# Side-chain replacements in a nanobody designed against a ribonuclease P protein

The target is the ribonuclease P protein component of Candidatus Uhrbacteria.

Target sequence: MRVSFLYYRVMLPYDYRLKKETDIKKLFSKGKGVFDTKVGTKIRKNGLGQTRFVIVVGVKVHKRAFRRNRIRRRVRAILEEHLSHIAPDYDVAIIARPEALTASYKELEVSVLSALKKVGVLDDVPRL

Starting nanobody, numbered sequentially along the chain: EVQLVESGGGLVQAGGSLRLSCVASGITISNHKLAWYRQPPGNERDWVATIFERRTWYADSVKGRFTVSRDNAKNTLYLQMNSLEPEDTATYYCWDQLTRIWGQGTLVTVSS

In silico complex, binder last:
Amino acid sequence: MRVSFLYYRVMLPYDYRLKKETDIKKLFSKGKGVFDTKVGTKIRKNGLGQTRFVIVVGVKVHKRAFRRNRIRRRVRAILEEHLSHIAPDYDVAIIARPEALTASYKELEVSVLSALKKVGVLDDVPRL
Amino acid sequence: EVQLVESGGGLVQAGGSLRLSCVASGITISNHKLAWYRQPPGNERDWVATIFERRTWYADSVKGRFTVSRDNAKNTLYLQMNSLEPEDTATYYCWDQLTRIWGQGTLVTVSS
Repeated sequence: MRVSFLYYRVMLPYDYRLKKETDIKKLFSKGKGVFDTKVGTKIRKNGLGQTRFVIVVGVKVHKRAFRRNRIRRRVRAILEEHLSHIAPDYDVAIIARPEALTASYKELEVSVLSALKKVGVLDDVPRL
Repeated sequence: EVQLVESGGGLVQAGGSLRLSCVASGITISNHKLAWYRQPPGNERDWVATIFERRTWYADSVKGRFTVSRDNAKNTLYLQMNSLEPEDTATYYCWDQLTRIWGQGTLVTVSS
């Protein structure tokens, strides 16, 4: 059995992944920052009509990689659930804060969505 | 069997207007995120506009001149293009984010 089956379920579609190093550097150097309780964000218009995400979980959140990867997987799942309501023209970094380590999934979701609403990337739509 | 078909392209003078249509068949697009893109001759595809529910988004280069809309009863996406400039010359494509299907395109030529 391939270990990657669970990763496929929570991975963002390819179009929504910010991967190019120079674009990531522009985002962090020129992007607008917003903070929330469990995450911070950086955001920059990209002109492509496709919003792209990078999820950053640094060692200051936890030294063990499997703990950091759990946070990344949870953030990816939250984003995947809301992709249809995401405004289309941004590069976005989701930056985990140490408080994300002990957050429930629901608390993390509220924080991620709140941060995205503050920067105008997420519309205020009813929950399914 | 799912298709998006653009129409309404043509030759128009600068300052003119044109309305593009994109008719969907094989799917109902009423709850889909839909977009217009354009590909200028010899260049890469550029995003133009997106519509989802009652929200619209526009590229900076077309904001205030172009309007995206849809008619759910006709299963059709529209792009109203006003104050056209030669830089708007391109093949225009509609795109459905959910199915990831592109139309075949309609050519718009804006002469000076």

All structures and binding effects described here are computed predictions, not measurements.

## 1. K33Q and E53R

Should K33Q and E53R be made together, recognition of the target is predicted to improve. The pose shifts. In CDR1, Gln33 keeps the hydrogen bond that lysine makes to the target's Ile86 backbone and also packs against its Pro88. In CDR2, Glu53 only grazes the target's His85, whereas Arg53 also comes near its Asp123 and Asp124. A positive charge plausibly suits these aspartates better, although neither replacement is tested alone here. Despite losing a salt bridge between framework Asp60 and target Lys45, this mutant becomes the working design.

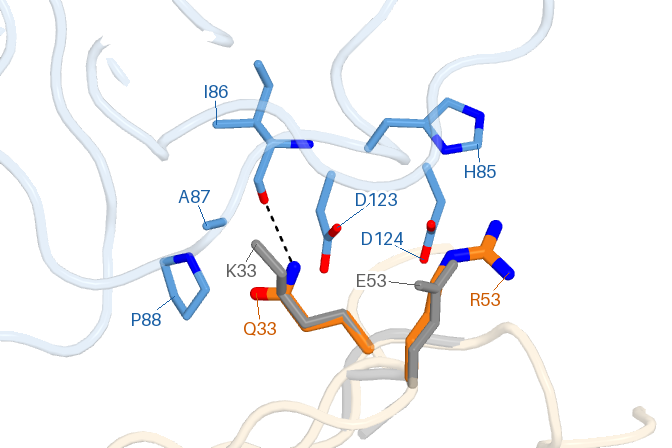
K33Q and E53R near target His85, Ile86, Pro88, Asp123 and Asp124, with the old binder overlaid on the new pose, old side chains in gray, new ones in orange and target residues in blue. Throughout, dashed lines are the polar contacts of just the one model drawn; the description keeps to bonds found in a majority of the models.

## 2. F52G

Here F52G is examined, and predicted binding is enhanced by it. Phe52 in CDR2 rests on the target's helical Ser84 and His85, while glycine merely brushes its Asp123. The neighboring binder residues make up for this: the Arg53 backbone bonds to target Asp123, Arg54 packs against Asp124, and Arg55 bonds to the Leu122 backbone, though it gives up a salt bridge with Asp123. Removing the ring probably gives CDR2 the room or flexibility to settle against this acidic loop. F52G is carried forward.

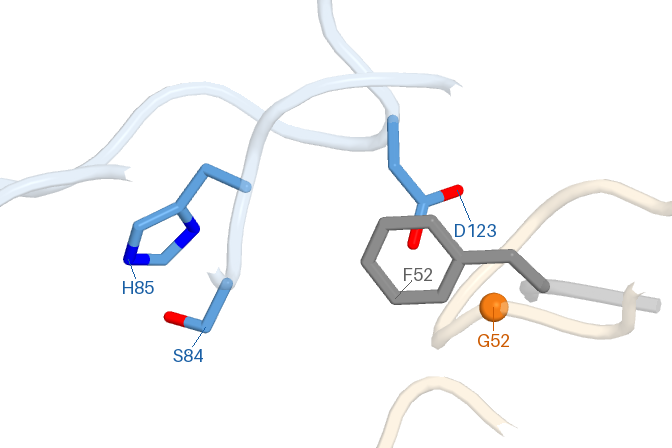
F52G beside target Ser84, His85 and Asp123.

## 3. G52P and R53S

Against the working design, the mutant with G52P and R53S likely loses on binding by a wide margin. No reliable pose emerges. Proline restricts the CDR2 backbone, and serine cannot reproduce the salt bridge that Arg53 now forms with the target's Asp124. Either could be responsible, and neither is kept.

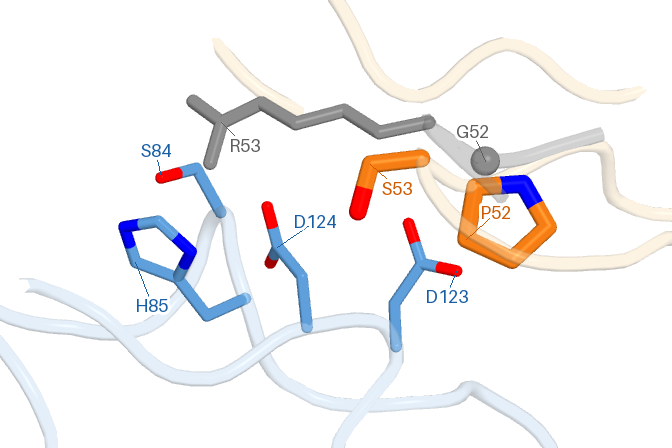
G52P and R53S, overlaid on the earlier pose, with target Ser84, His85, Asp123 and Asp124.

## 4. W57Y

W57Y, when placed in the working design, leaves predicted binding about where it was. Like tryptophan, Tyr57 in CDR2 lies against the target's Ala87, Pro88 and Asp123. It adds a hydrogen bond to that aspartate, while binder Arg55 loses one to the target's Gly120 backbone. Either aromatic ring appears able to cover this surface, and Trp57 stays.

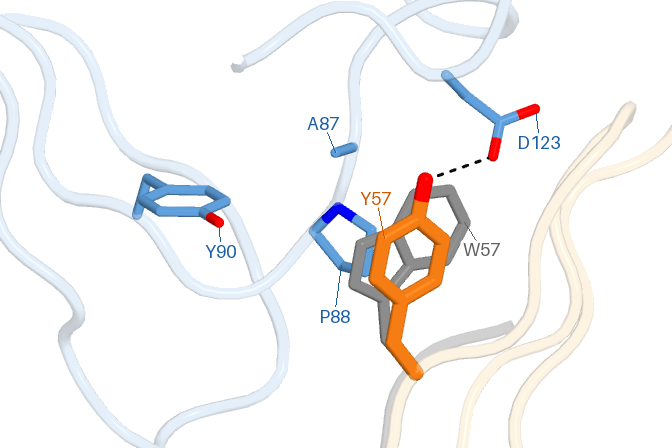
W57Y with target Ala87, Pro88, Tyr90 and Asp123.

## 5. T50P and R53Q

On the matter of T50P and R53Q, predicted binding suffers severely. The mutant cannot be placed on the target with confidence. In the working design, Thr50 of CDR2 packs against target Pro88, and Arg53 pairs with target Asp124. Glutamine removes that charge pairing, and proline may distort the strand leading into the loop. Their effects cannot be separated, and both are discarded.

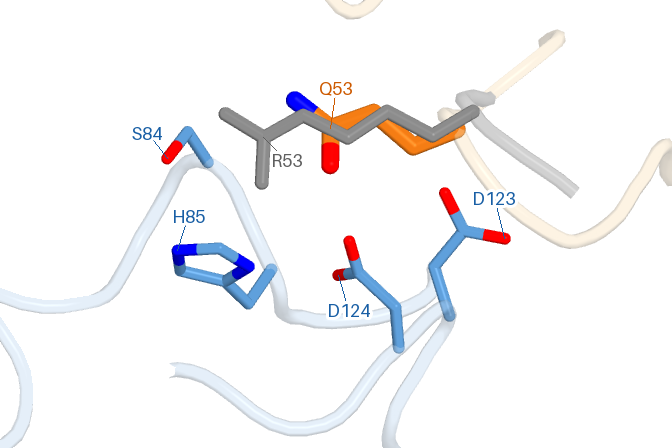
R53Q, overlaid on the earlier pose, with target Ser84, His85, Asp123 and Asp124.

## 6. R55H and Q97Y

It is R55H and Q97Y whose consequences are reported here: predicted binding improves greatly. The pose shifts. Arg55 reaches the target backbone at Gly120 and Leu122, whereas the shorter His55 concentrates on Asp123, keeping its own main-chain bond to that residue and gaining hydrogen bonds to the aspartate's backbone and side chain.

In CDR3, Gln97 bonds to the target's Leu83 backbone. Tyr97 bonds instead to its Gly49 backbone and packs against its Pro88, so that a single side chain spans two target loops. Both replacements may contribute, and both enter the working design.

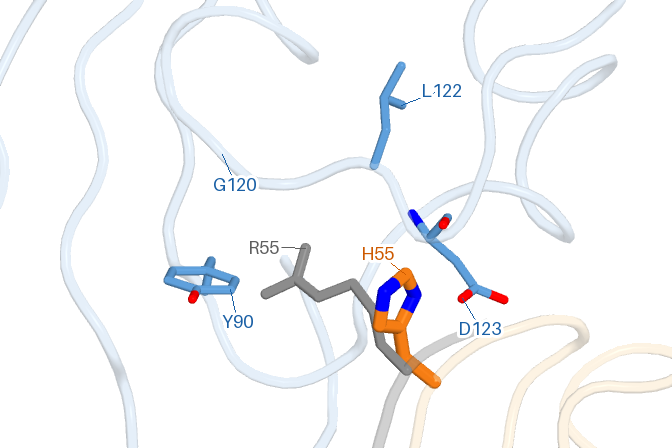
R55H with target Tyr90, Gly120, Leu122 and Asp123.

## 7. G52A and R54L

Should G52A and R54L be introduced, modelled recognition of the target deteriorates. The nanobody adopts a different pose, in which Ala52 has no consistent contact. Arg54 bonds through its backbone to target Asp123 and lies against Asp124, but Leu54 is found at the target's Asp15. Added bulk at position 52 or lost charge at 54 could have dislodged CDR2. The pair is rejected.

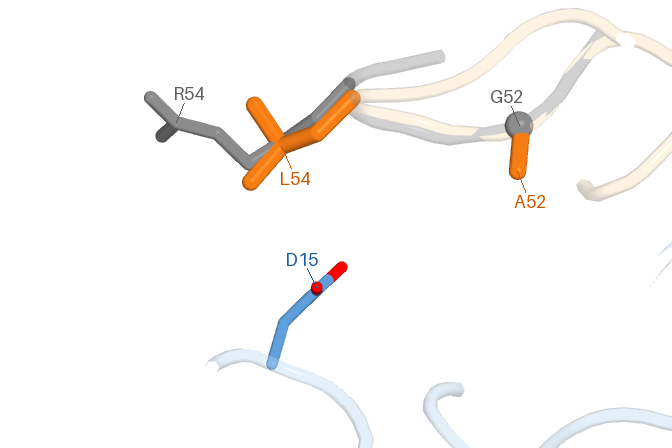
G52A and R54L with target Asp15, the old binder overlaid on the new pose.

## 8. Q33L and G52V

Here Q33L and G52V are examined, and predicted binding is sharply diminished by them. The model gives no dependable pose. Leucine lacks the amide with which Gln33 can bond to the target's Ile86 backbone, and branched valine may crowd the turn at binder position 52. These explanations remain untested individually, and the working design is unchanged.

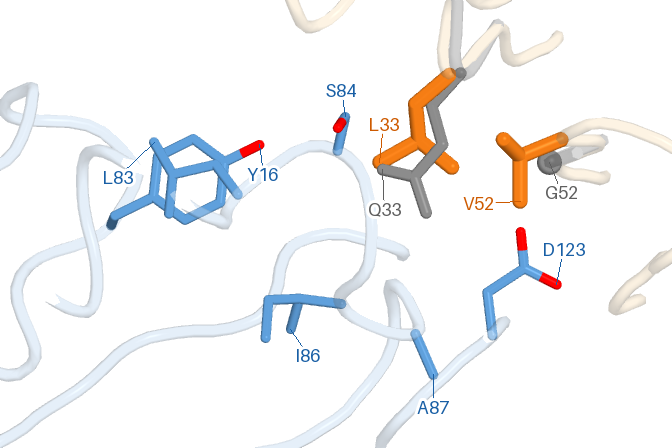
Q33L and G52V, overlaid on the earlier pose, with target Tyr16, Leu83, Ser84, Ile86 and Asp123.

## 9. R53N

Against the working design, R53N likely loses on binding. Arg53 now hydrogen-bonds to the target's Ser84 and His85, bonds through its backbone to Asp123, and forms a salt bridge with Asp124. Asparagine only skims His85 and Asp123. Polarity alone seems insufficient, since linking the helix to the acidic loop probably takes both length and positive charge. Arg53 is retained.

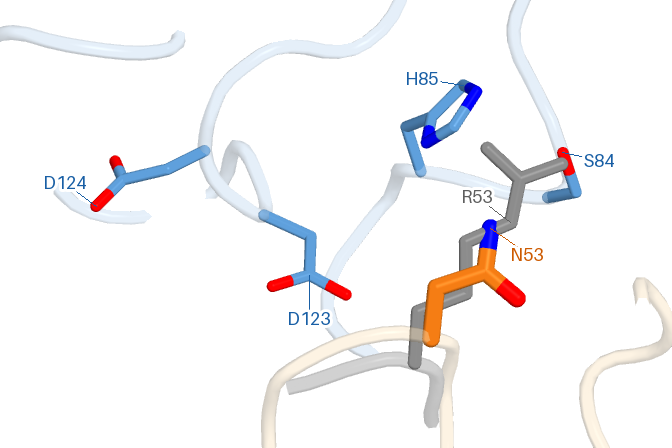
R53N with target Ser84, His85, Asp123 and Asp124.

## 10. R54F and R100L

R54F and R100L, when placed in the working design, shift predicted binding very unfavorably. Phe54 preserves the backbone bond to target Asp123 and packs against both Asp123 and Asp124, but the pose moves and binder Arg53 loses its salt bridge. In CDR3, Leu100 settles on the target's Met11, abandoning the salt bridge of Arg100 with its Asp15. Hydrophobic contact apparently fails to compensate for the lost charge pairs. Neither replacement is adopted.

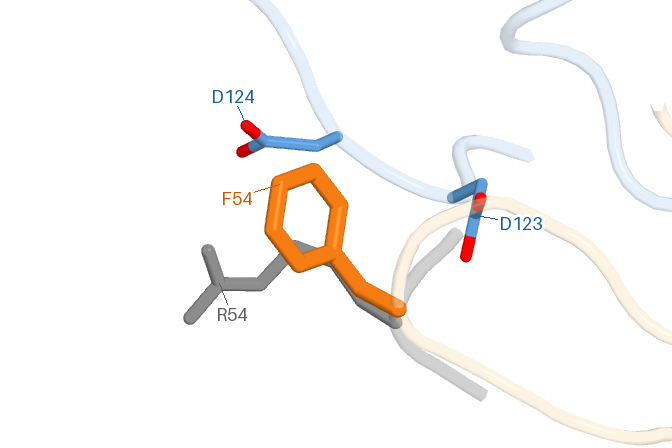
R54F beside target Asp123 and Asp124.

## 11. R100K

On the matter of R100K, binding is expected to suffer. Arg100 both packs against the target's Asp15 and forms a salt bridge with it, while lysine makes only glancing contact with that residue and with Pro13. Because the charge is conserved, the loss points to the reach and shape of arginine, whose flat guanidinium group pairs well with a carboxylate. Arg100 remains.

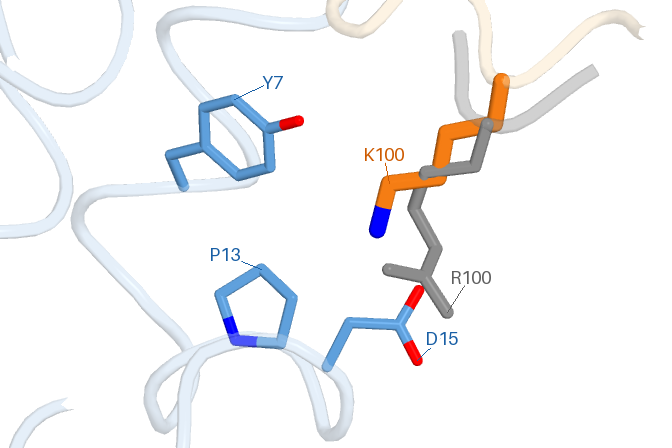
R100K with target Tyr7, Pro13 and Asp15.

## 12. R53L and R54P

It is R53L and R54P that are assessed next: predicted binding worsens greatly. Leu53 and Pro54 keep only faint contact with the target, around His85 and Asp124, and the bonds made by both arginines disappear. Binder His55 also loses part of its hydrogen bonding to target Asp123. Proline has no backbone NH to donate, which may help the disruption spread along CDR2. The mutant is set aside.

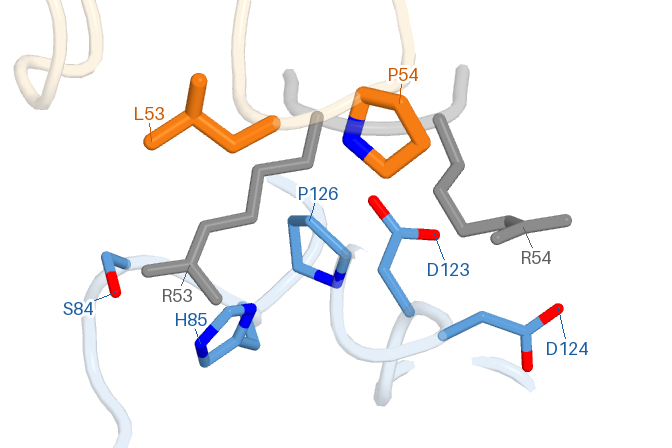
R53L and R54P with target Ser84, His85, Asp123, Asp124 and Pro126.

## 13. H55Y

Should H55Y be made, recognition of the target is predicted to deteriorate. Tyrosine packs against the target's Asp123 and Asp124 but retains none of histidine's hydrogen bonds to Asp123. An aromatic ring is thus not enough, and the compact imidazole probably fits this site in a way that the longer phenol cannot. His55 is kept.

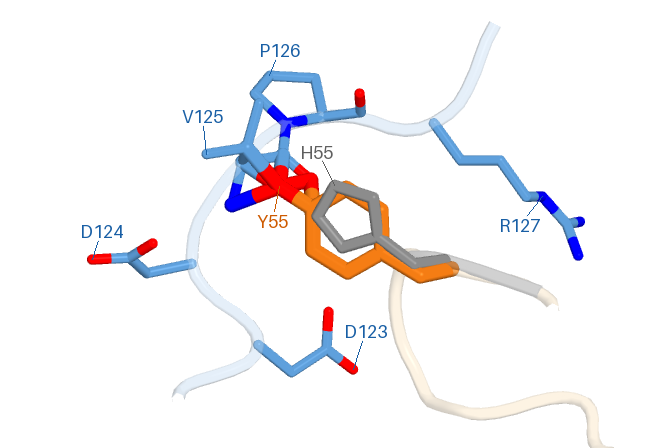
H55Y alongside the target stretch from Asp123 to Arg127.

## 14. Y97F

Here Y97F is examined, and modelled binding is greatly diminished by it. Only a hydroxyl group is removed, yet the pose shifts and both the hydrogen bond to the target's Gly49 backbone and the packing on its Pro88 are lost. Phe97 sits loosely near target Tyr16, Gly49 and Gln50. The hydroxyl appears to hold the ring where it can pack, so Tyr97 stays.

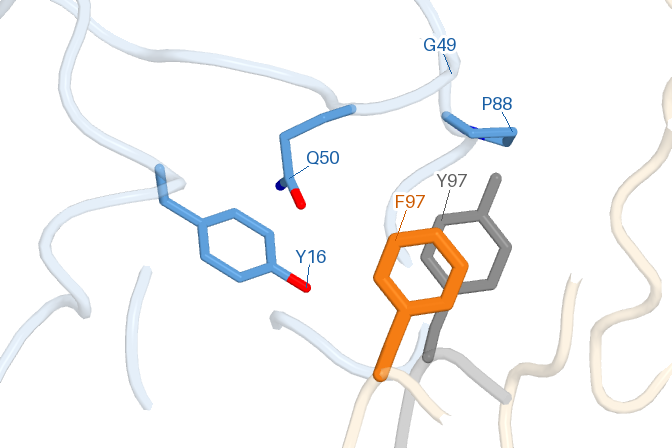
Y97F with target Tyr16, Gly49, Gln50 and Pro88.

## 15. R54N and Y97T

Against the working design, the combination of R54N and Y97T likely loses heavily on binding. Asn54 gains a hydrogen bond to target Asp124 but lacks the backbone bond to Asp123. Thr97 makes no lasting contact, presumably because its hydroxyl has too little reach. As the pose shifts, framework Tyr37 loses its bond to the target's Leu48 backbone, and binder His55 loses part of its hold on Asp123. Both replacements are dropped.

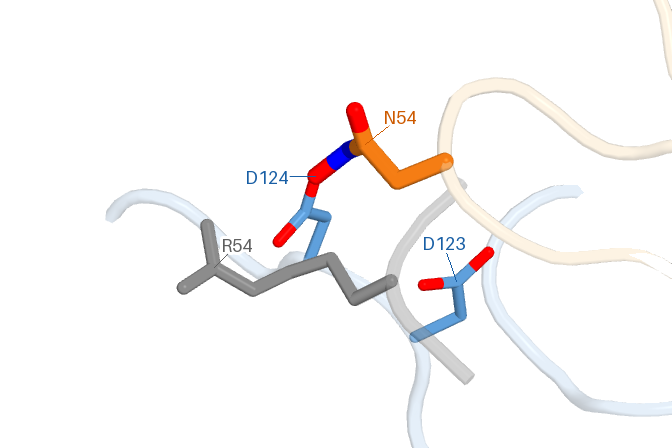
R54N beside target Asp123 and Asp124.

## 16. Q33K and R53E

Q33K and R53E, when placed in the working design, shift expected binding strongly for the worse. Both restore starting residues. Lys33 keeps the bond to the target's Ile86 backbone and adds one to that of Leu83. Glu53, however, scarcely meets target His85, and binder Arg54 loses its contacts with Asp123 and Asp124. Repulsion between glutamate and these aspartates is the likelier cause, though it is not isolated. The reversal is not kept.

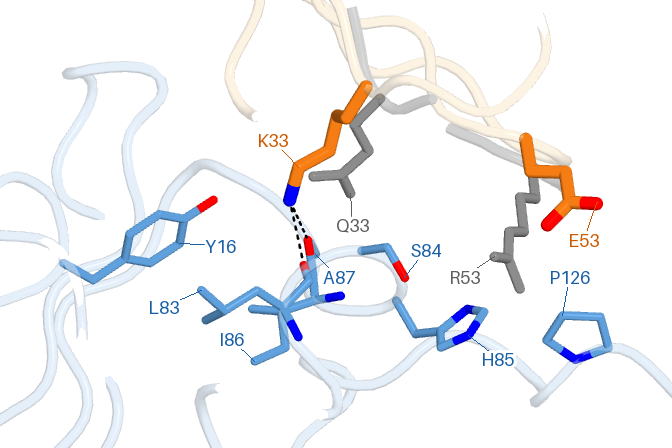
Q33K and R53E with target Tyr16, the stretch from Leu83 to Ala87, and Pro126.

## 17. R54G

On the matter of R54G, predicted binding suffers greatly. No credible pose is obtained. Arg54 bonds to target Asp123 through its backbone, which glycine could in principle also do, so the side chain seems to matter. It may supply packing against target Asp124, favorable charge or restraint of the loop. Arg54 is retained.

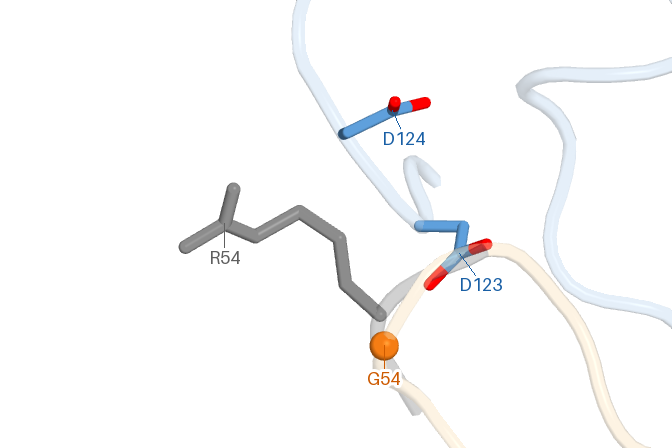
R54G, overlaid on the earlier pose, with target Asp123 and Asp124.

## 18. W57M and R100K

It is W57M and R100K whose joint effect is reported here: predicted binding worsens markedly. The pose becomes uncertain. R100K alone produces a smaller predicted loss, which suggests that W57M adds to the damage. Flexible methionine is probably a poor substitute for a broad ring over the target's Ala87, Pro88 and Asp123. The working design stands.

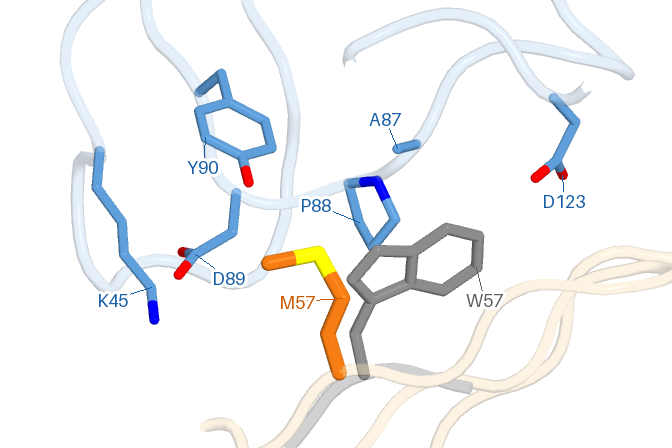
W57M with target Lys45, Ala87, Pro88, Asp89, Tyr90 and Asp123.

## 19. R100M

Should R100M be made, recognition of the target is predicted to deteriorate sharply. Methionine packs against the target's Leu12 in place of the salt bridge with its Asp15. Framework Trp47 gains contact with target Gly47, but binder Arg54 no longer packs against target Asp124. The larger loss than with lysine suggests that charge matters here as well as shape. The replacement is rejected.

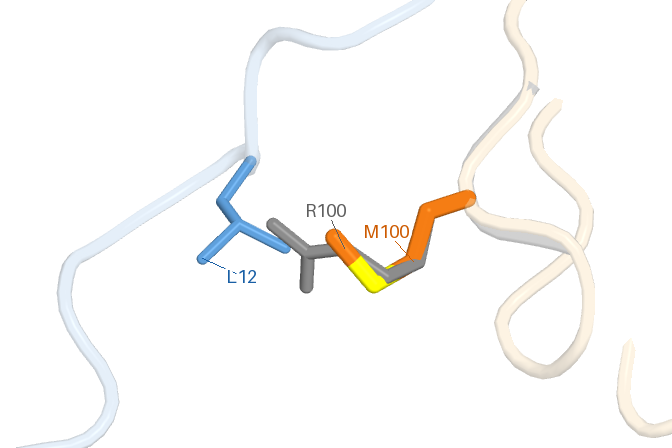
R100M with target Leu12, the old binder overlaid on the new pose.

## The resulting design and the preferences of the target

The best design overall is mutant 6, which carries K33Q, F52G, E53R, R55H and Q97Y. It has a confidently modelled interface and is predicted to bind far better than the starting nanobody.

Final sequence: EVQLVESGGGLVQAGGSLRLSCVASGITISNHQLAWYRQPPGNERDWVATIGRRHTWYADSVKGRFTVSRDNAKNTLYLQMNSLEPEDTATYYCWDYLTRIWGQGTLVTVSS

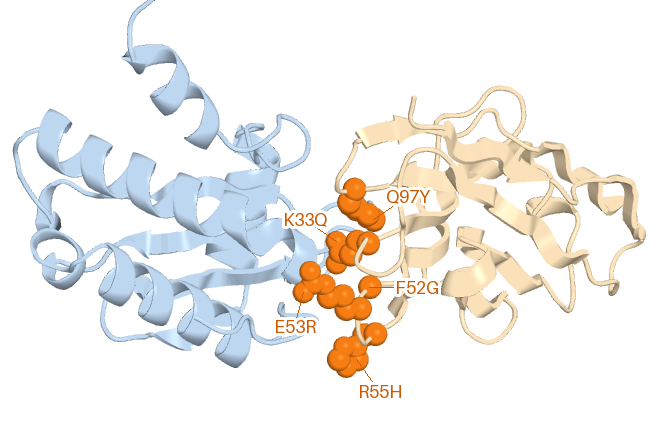
The whole final complex, with the target in pale blue, the binder in pale orange and side chains that differ from the start as orange spheres.

At the target's Asp123 and Asp124, the predictions favor a flexible, polar and positively charged CDR2. Glycine at binder position 52 seems to let the loop approach, arginine at 53 links Asp124 to the target's Ser84 and His85, arginine at 54 lies along Asp124, and histidine at 55 hydrogen-bonds to Asp123. At the target's Asp15, they favor arginine at binder position 100 over either lysine or methionine.

Around the target's Pro88 and its Leu48–Gly49 loop, the predictions favor aromatic packing combined with hydrogen bonds to the backbone. Binder position 97 calls for tyrosine, hydroxyl included, while 57 accepts tryptophan or tyrosine. Binder Tyr37, Trp47 and Thr50 also contact this region, although none is varied alone. At binder position 33, both glutamine and lysine bond to the target's Ile86 backbone.

The predictions disfavor removing the arginines at binder positions 53, 54 and 100, and giving up the hydrogen bonds at 55 or 97 for ring contact alone. Proline in CDR2, alanine or valine at 52, and an acidic residue at 53 also appear best avoided, though that evidence comes only from paired replacements.